# Reading a helical groove on a GAF domain

A tryptophan sits at the heart of this site, a broad, flat aromatic side chain among helices that offer mostly grease, with charged residues around the edges. It belongs to a GAF domain-containing protein from Variovorax, and the binder facing it was a 71-residue minibinder built from three helices.

Target sequence: MPAFDHVEWSERIAAVTAEAYGADGISYIERSIGGLLRIVREQIDLEVVFVGEFVEGRRVFRHVVAKDDDAIIEVGQSHELDKTVCQRIVDGRMPNVMESVARVRTQYGLPPVCEVLGAHIGVPVRFADGGLYGVLCGFSLEPRDHLCDRDVRRMEMAANAAARLIAQARGLDVDVPAEALN

Starting binder sequence: MLSKEEKLLFAANFHDQLKLAFGFEEDDEEAEELHEELVEKVVSTDDPEERAKILLEFFRKYEEVAERRRR

The two are predicted to dock like this:
Amino acid sequence: MPAFDHVEWSERIAAVTAEAYGADGISYIERSIGGLLRIVREQIDLEVVFVGEFVEGRRVFRHVVAKDDDAIIEVGQSHELDKTVCQRIVDGRMPNVMESVARVRTQYGLPPVCEVLGAHIGVPVRFADGGLYGVLCGFSLEPRDHLCDRDVRRMEMAANAAARLIAQARGLDVDVPAEALN
Amino acid sequence: MLSKEEKLLFAANFHDQLKLAFGFEEDDEEAEELHEELVEKVVSTDDPEERAKILLEFFRKYEEVAERRRR
């Protein structure tokens, strides 16, 4: 990070502090995932970054961050998993990085709606035990040629951190309050 | 006001965000040492203003390590 980012990072420290002091553990975890996504979106310089859960044959958008609040996609929207770029990345049919999905859509058997997709980068989101949660992806509507292996590594770091937070949120749901035992 | 578990999650999230922002590798030894020190400081205080000072101090420590790695 260049010296210019000190001012921006003072604001991020304040935001991280507020996120950590949230009233609700799940709310804090969701805000923290959002923070990770904002950082990685800025670093890879794409318009949208999202986390999608693979549930019952569908990819469901669970966390979305967009440049200028124009995400094109919404939390809760879902698509058939076998019709997604996301599945093809996870199963190794497509590479992690594509300059333009539209240009290769037919080659990979993607539906016509994928013609709107330009650049795309994706990595799996896996729990520590290797279980697959879903994907962390970024995309734009225009082709881009700046994405590289370093960007994939950044996405992988964010995916691991997101998986840790998601796993903790699931663990928080089973506890019996200590005061109830007294 | 934060439980110990909340403090640990807070420190881990701060650490993960700084590693990502400064471009550290996933298991960088110096960054992991900073995480351990951060945890000790965060767990030992309940004062929000003291916690903010700790975070600013550690932001600068992560930054210093990152600057050395870029040279």

That tryptophan is the target's Trp9. In the starting design, binder residues Leu18 and Ala21 on helix 1 and Phe59 on helix 3 all rested against it. Nearby, the binder's Asp16 paired with the target's Arg164. Every structure and every verdict on binding here was calculated by computer; nothing was measured at the bench. Each variant was compared with the template, meaning the best design up to that point.

## Helix 1 across the groove

The first variant put methionine in place of Leu9, arginine in place of Leu56 and leucine in place of Arg70. Leu9 had lain against the target's Leu165 and Gln168, and Arg70 against its Met1, while Leu56 had no lasting contact. With these replacements, target binding was predicted to be strongly diminished, and the template stayed. The model offered no trustworthy placement, so the contacts could not say which replacement mattered.

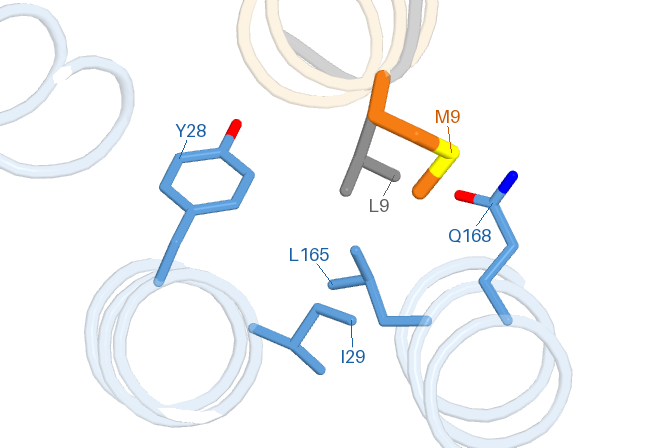
Close-up of methionine in place of the binder's Leu9 (old side chain gray, new one orange), laid onto the earlier pose beside target residues Tyr28, Ile29, Leu165 and Gln168 (blue). Here and below, any dashes link polar atoms that lie close in one sampled model; the text counts only contacts that most of the models share.

Next came leucine in place of Phe10 and glutamate in place of Ala21. Phe10 had touched the target's Thr17 and Ala20. Ala21 had nestled against Trp9, its backbone hydrogen-bonded to Gln43. In the model, the target associated far less readily with this variant than with the template, which was kept. Again no reliable pose emerged. A charge placed beside Trp9 was a plausible problem, but the pair was not separated.

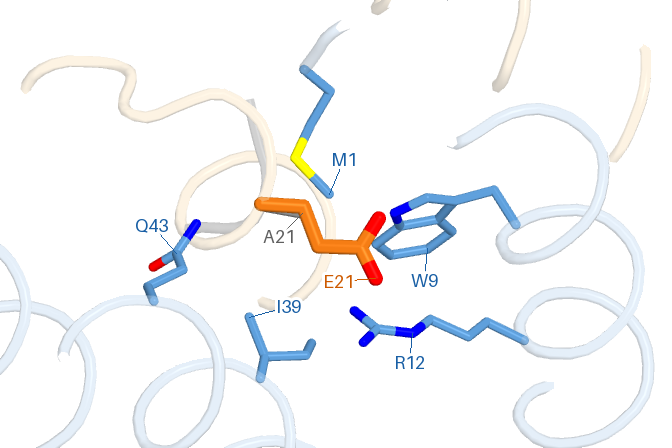
Close-up of glutamate in place of the binder's Ala21, laid onto the earlier pose near target residues Met1, Trp9, Arg12, Ile39 and Gln43.

The following variant carried methionine in place of Gln17 and leucine in place of Lys19. Gln17 had faced the target's Leu36 and Ile39, and Lys19 its Met157. Scoring of the pair suggested better binding to the target, and this variant became the template. Met17 kept its two neighbors and added Ser32; Leu19 stayed on Met157. Both new side chains were uncharged and less polar, which probably suited those greasy partners.

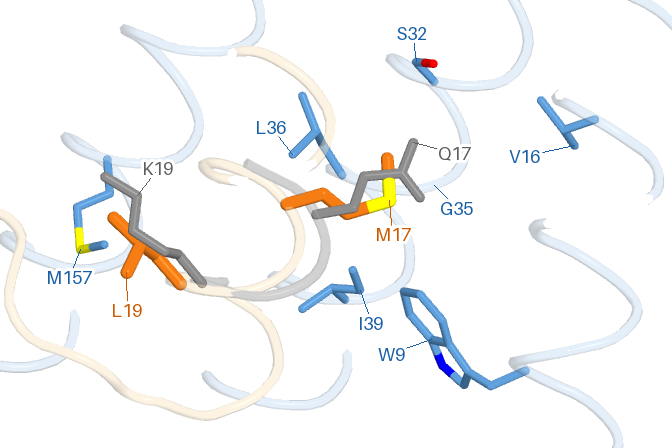
Close-up of methionine in place of the binder's Gln17 and leucine in place of Lys19, with target residues Trp9, Val16, Ser32, Gly35, Leu36, Ile39 and Met157.

On that template, leucine went in place of Phe10 again, this time with glutamate in place of Leu56. Phe10 had been touching the target's Thr17, Tyr21 and Tyr28, and Leu56 its Ser10. Target binding was predicted to be enhanced, and both replacements were carried forward. Yet neither new side chain held a steady contact, and the one gain was binder Leu8 against the target's Ala180. The contacts did not explain the improvement.

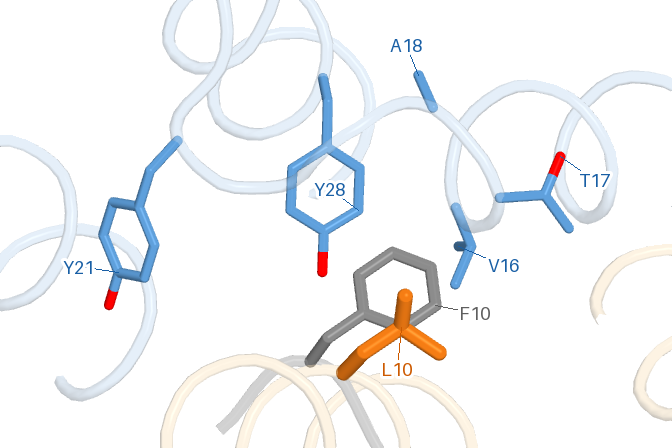
Close-up of leucine in place of the binder's Phe10, with target residues Val16, Thr17, Ala18, Tyr21 and Tyr28.

Glutamate in place of Ala21 returned, now beside methionine in place of Arg51. Ala21 had rested on the target's Ile39; Arg51 had touched nothing steadily. The modelled target associated far less readily with this variant than with the template, which stayed. Glu21 did find partners, with a hydrogen bond to Trp9 and a salt bridge to Arg12, and Met51 reached Thr17 and Tyr21. But the binder shifted, and Leu8 and Leu9 lost their contacts at the target's Val174, Val176 and Ala180. New polar bonds evidently did not make up for the whole change.

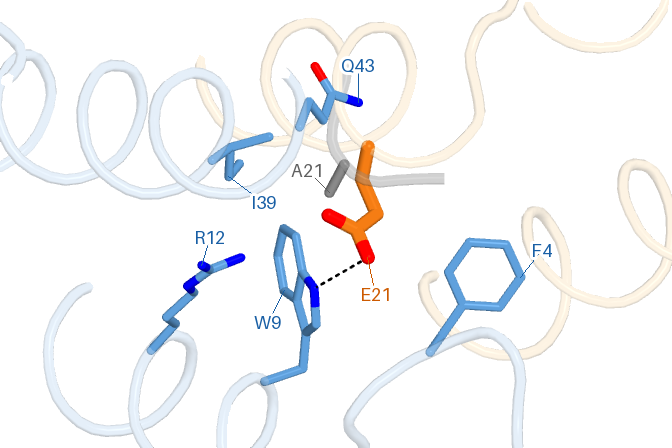
Close-up of glutamate in place of the binder's Ala21, with target residues Phe4, Trp9, Arg12, Ile39 and Gln43.

## Helix 3 and the turn after helix 1

Attention moved to glutamate in place of Ala52, methionine in place of Leu55 and glutamine in place of Arg71. None of the three original residues had a steady contact with the target. Scoring of the trio suggested better binding, and it became the template. The new side chains made no steady contacts either. Leu20 gained the target's Leu36 while Leu8 let go of Ala180, too little to account for the result.

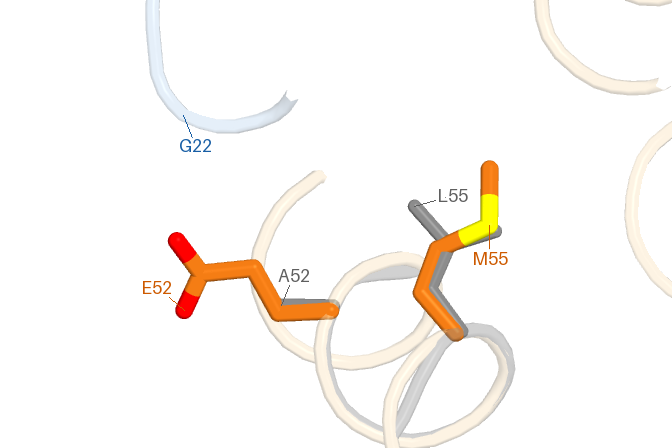
Close-up of methionine in place of the binder's Leu55 and glutamate in place of Ala52, with the old binder laid onto the new pose and target residue Gly22 shown.

Valine in place of Leu10 was then paired with glutamine in place of Glu67. Leu10 now lay against the target's Tyr21 and Tyr28, and Glu67 was hydrogen-bonded to His6. Target binding was predicted to be diminished, so the template was unchanged. Gln67 kept its bond to His6, while Val10 only grazed Tyr28. The shorter valine may simply have filled less of the space between the tyrosines.

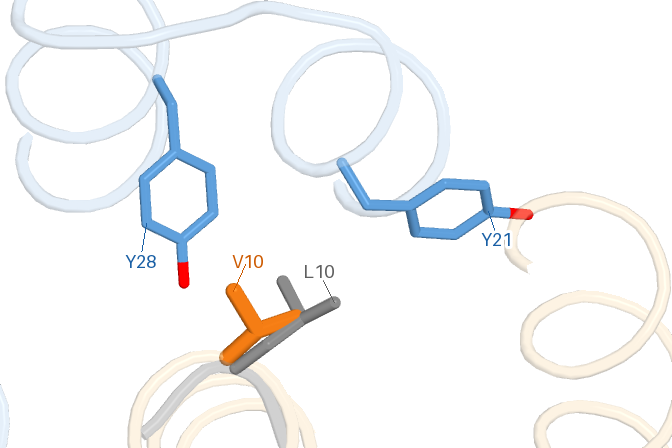
Close-up of valine in place of the binder's Leu10, with target residues Tyr21 and Tyr28.

Another variant combined isoleucine in place of Leu19, glutamine in place of Phe24 and the same glutamine in place of Glu67. Leu19 had covered the target's Met157, and the backbones of Leu19 and Phe24 had both hydrogen-bonded to Arg154. In the model, the target associated far less readily with this variant than with the template, which remained. Ile19 still met Met157, but both backbone bonds were gone and the pose had changed. Losing them fits the poorer prediction, though three replacements were in play.

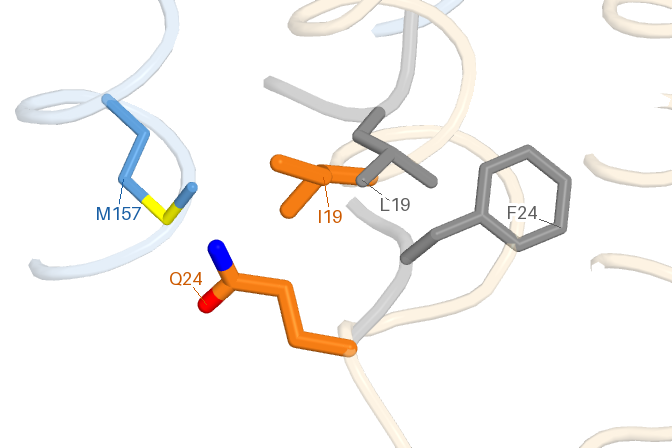
Close-up of isoleucine in place of the binder's Leu19 and glutamine in place of Phe24, with the old binder laid onto the new pose beside target residue Met157.

## Helix 2 and the Thr17–Tyr21 patch

Here lysine took the place of Glu36, and methionine took the place of Arg51 once more. Neither original residue had a steady contact. Scoring of the pair suggested better binding to the target, and it became the template. Lys36 settled against the target's Glu179, where opposite charges plausibly helped, and Met51 lay on Thr17 and Tyr21. The pose also shifted, with Met17 now reaching Trp9, so credit had to be shared.

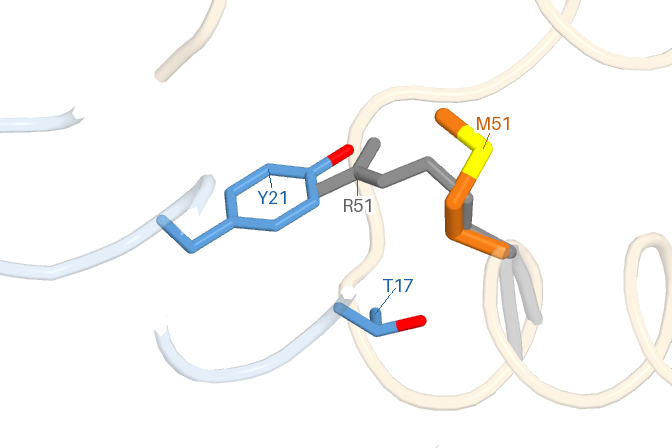
Close-up of methionine in place of the binder's Arg51, with the old binder laid onto the new pose and target residues Thr17 and Tyr21 shown.

## The Ala180 edge and the tryptophan

Phenylalanine in place of Leu8 was joined by glutamine in place of Glu25. Leu8 had touched the target's Ala180, and Glu25 had formed a salt bridge with Arg153. Target binding was predicted to be strongly diminished, and the template held. Phe8 actually touched more, adding Val176 and Pro177, but Gln25 had no steady partner. Removing a charge that paired with Arg153 is a reasonable suspect.

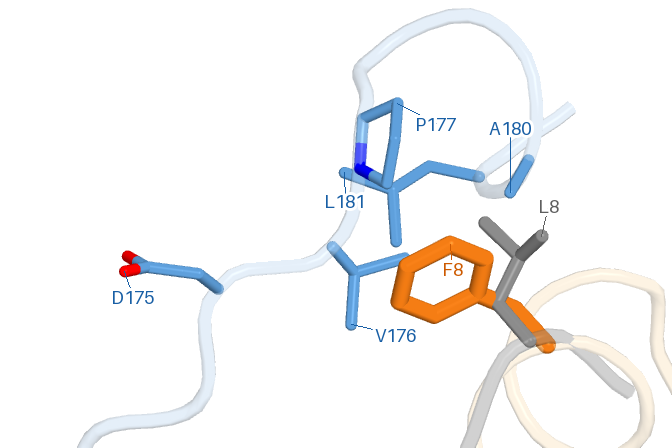
Close-up of phenylalanine in place of the binder's Leu8, with target residues Asp175, Val176, Pro177, Ala180 and Leu181.

The two residues nearest the tryptophan were then made polar together, with glutamine in place of both Met17 and Ala21. Met17 had spanned the target's Trp9, Ser32, Gly35, Leu36 and Ile39, and Ala21 had sat on Trp9 and Ile39. The modelled target associated far less readily with this variant than with the template, which was retained. Gln17 kept only Trp9, and Gln21 turned to Pro2. Polar side chains were probably poor company for Leu36 and Ile39.

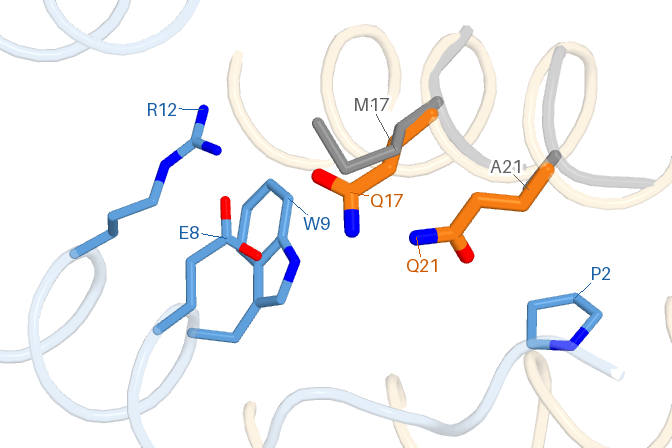
Close-up of glutamine in place of the binder's Met17 and Ala21, with the old binder laid onto the new pose and target residues Pro2, Glu8, Trp9 and Arg12 shown.

## Helix 3 beside Ser10

Arginine in place of Glu52 came with leucine in place of Glu56. Glu52 had lain along the target's Ala14 and Thr17, while Glu56 had hydrogen-bonded to Ser10 and rested on Ser10 and Ile13. Scoring of the pair suggested essentially unchanged binding, so the template was not replaced. Arg52 kept both neighbors. Leu56 gave up the hydrogen bond but kept its packing, and its greasy contact with Ile13 may have offset that loss.

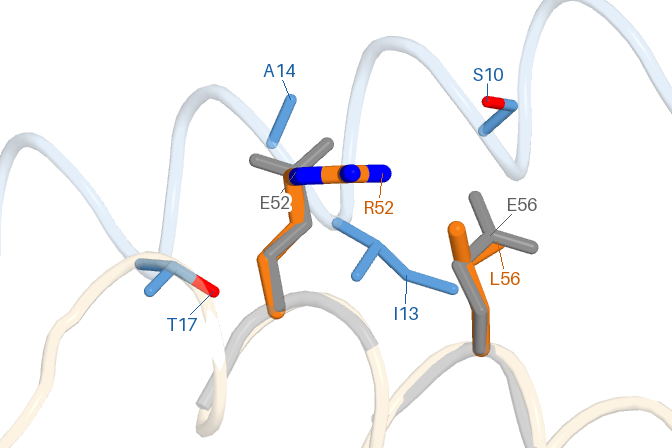
Close-up of arginine in place of the binder's Glu52 and leucine in place of Glu56, with target residues Ser10, Ile13, Ala14 and Thr17.

## The Leu2 loop and both faces of helix 1

Tyrosine in place of Leu2 was tried with serine in place of Phe14. Leu2 had touched the target's Tyr21, and Phe14 its Ile13. Target binding was predicted to be diminished, and the template stayed. Tyr2 moved to Ala20, while Ser14 made only a faint contact with Trp9. Small, polar serine could hardly replace an aromatic ring against Ile13.

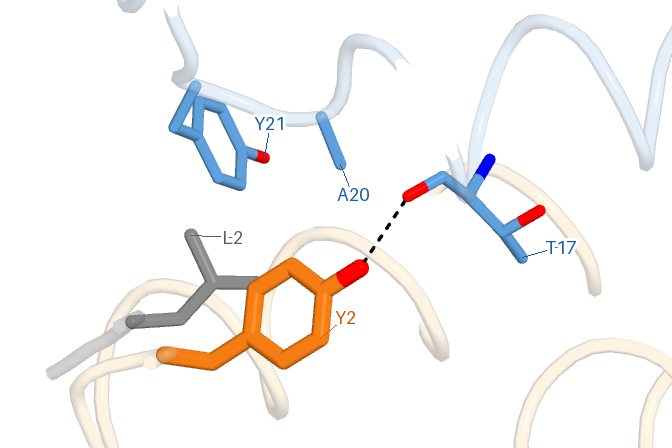
Close-up of tyrosine in place of the binder's Leu2, with target residues Thr17, Ala20 and Tyr21.

A further variant held phenylalanine in place of Leu2, tyrosine in place of Leu9 and glutamate in place of Asp16. Leu2 had again been on the target's Tyr21, Leu9 on Gln168, Val174 and Val176, and Asp16 on Ala161 and in its salt bridge with Arg164. In the model, the target associated far less readily with this variant than with the template, which was kept. No dependable pose was found, so the cause stayed open, even though glutamate preserved the charge.

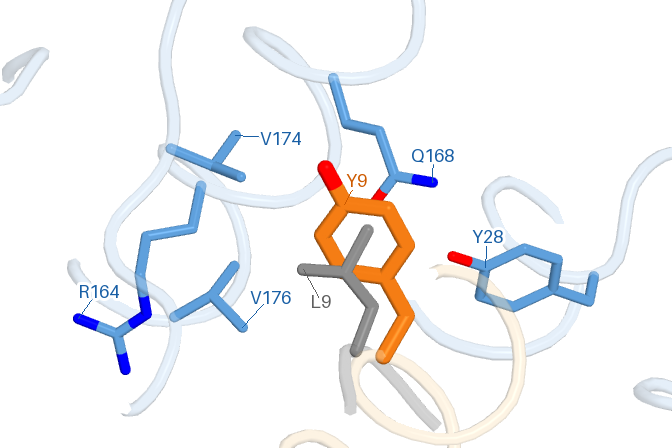
Close-up of tyrosine in place of the binder's Leu9, with target residues Tyr28, Arg164, Gln168, Val174 and Val176.

Valine in place of Leu2 followed, with phenylalanine in place of Leu8 and leucine in place of Glu63. Leu2 had met the target's Tyr21, Leu8 its Ala180, and Glu63 had hydrogen-bonded to His6. Scoring of the trio suggested poorer binding, and the template stood. Val2 stayed on Tyr21 and Phe8 again spread over Val176, Pro177 and Ala180, but Leu63 had no steady contact. Leucine cannot make a side-chain hydrogen bond to His6, a likely part of the cost.

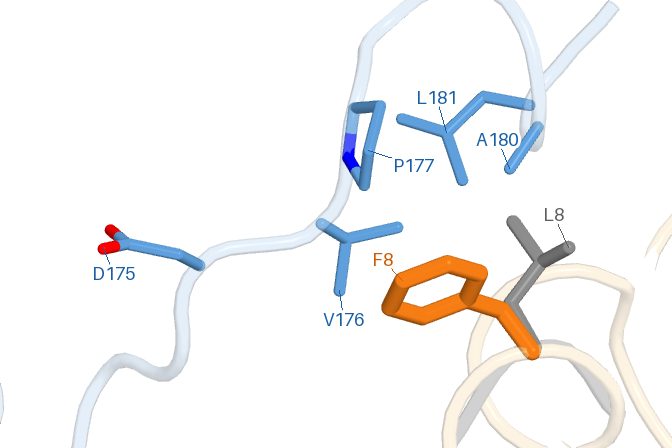
Close-up of phenylalanine in place of the binder's Leu8, with target residues Asp175, Val176, Pro177, Ala180 and Leu181.

Alanine in place of Phe14 was combined with valine in place of His35 and threonine in place of Glu56. The originals had covered the target's Ile13, its Pro177, and Ser10 with Ile13, respectively. Target binding was predicted to be strongly diminished, leaving the template as it was. Ala14 just grazed Thr17, and Val35 and Thr56 held nothing steadily. All three new side chains were smaller, which fits the lost contact.

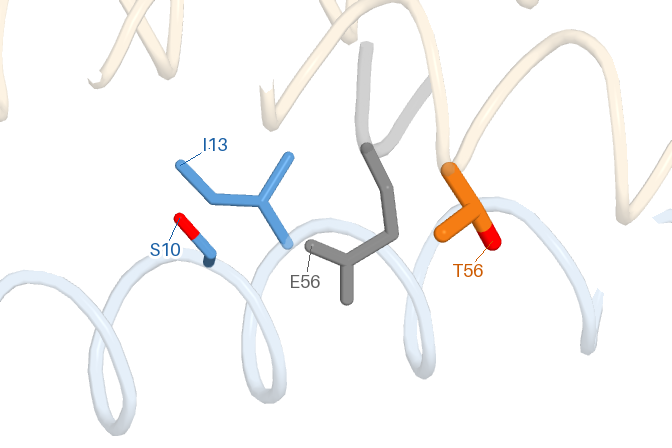
Close-up of threonine in place of the binder's Glu56, with target residues Ser10 and Ile13.

Arginine in place of Leu9 was paired with isoleucine in place of Phe24. Leu9 had lain on the target's Gln168, Val174 and Val176, and Phe24's backbone had hydrogen-bonded to Arg154. The modelled target associated far less readily with this variant than with the template, which was retained. Arg9 kept only Gln168, and Ile24 merely brushed Met157. A charged side chain was probably ill suited to the two valines.

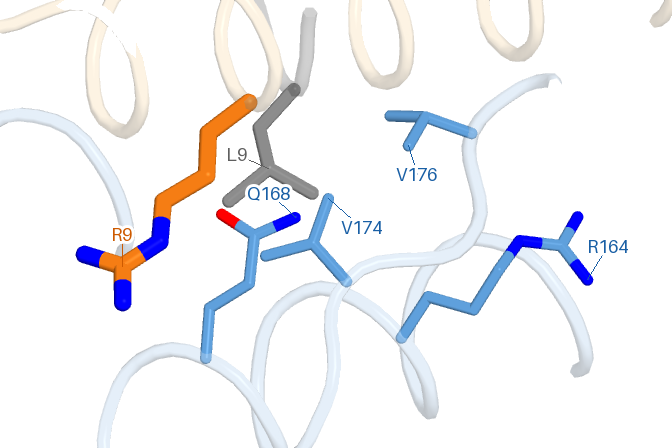
Close-up of arginine in place of the binder's Leu9, with target residues Arg164, Gln168, Val174 and Val176.

The overall best was therefore the variant that introduced Lys36 and Met51, on top of the earlier accepted replacements. It was predicted to bind far better than the starting design.

Best binder sequence: MLSKEEKLLLAANFHDMLLLAFGFEEDDEEAEELHKELVEKVVSTDDPEEMEKIMEEFFRKYEEVAERRRQ

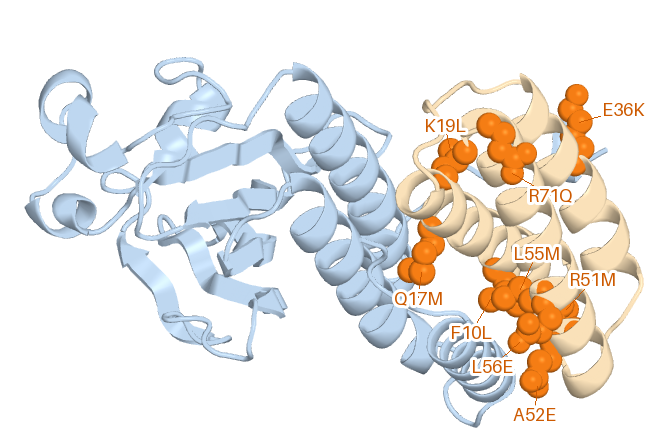
The whole complex, with the target in pale blue, the binder in pale orange and the side chains that differ from the starting design as orange spheres.

## What this target wants from a binder

The predictions favor a greasy helix 1. Position 17 should carry a long, nonpolar side chain such as methionine across Trp9, Leu36 and Ile39, and position 21 something small like alanine: glutamate and glutamine there always appeared in strongly disfavored variants, though never alone. Leucine looks the safest choice at positions 2, 8, 9 and 19, since every replacement tried for it there came in a losing combination. At position 10, leucine was accepted and valine was not, again with companions. Phenylalanine at 14 should keep its bulk against Ile13.

Around that core, the predictions favor matched polar partners: Asp16 with Arg164, Glu25 with Arg153, Glu63 with His6, and probably Lys36 with Glu179. Phe24 is best left alone, as both replacements there lost its backbone bond to Arg154. On helix 3, methionine at 51 suits Thr17 and Tyr21, while positions 52 and 56 look more forgiving, although threonine at 56 belonged to a losing trio. What to avoid is charge or polarity against the greasy core, and side chains too short to reach their partners. More contacts alone are no guarantee, as Phe8 and Glu21 showed. Because most replacements traveled together, these remain leanings for single-replacement tests to settle.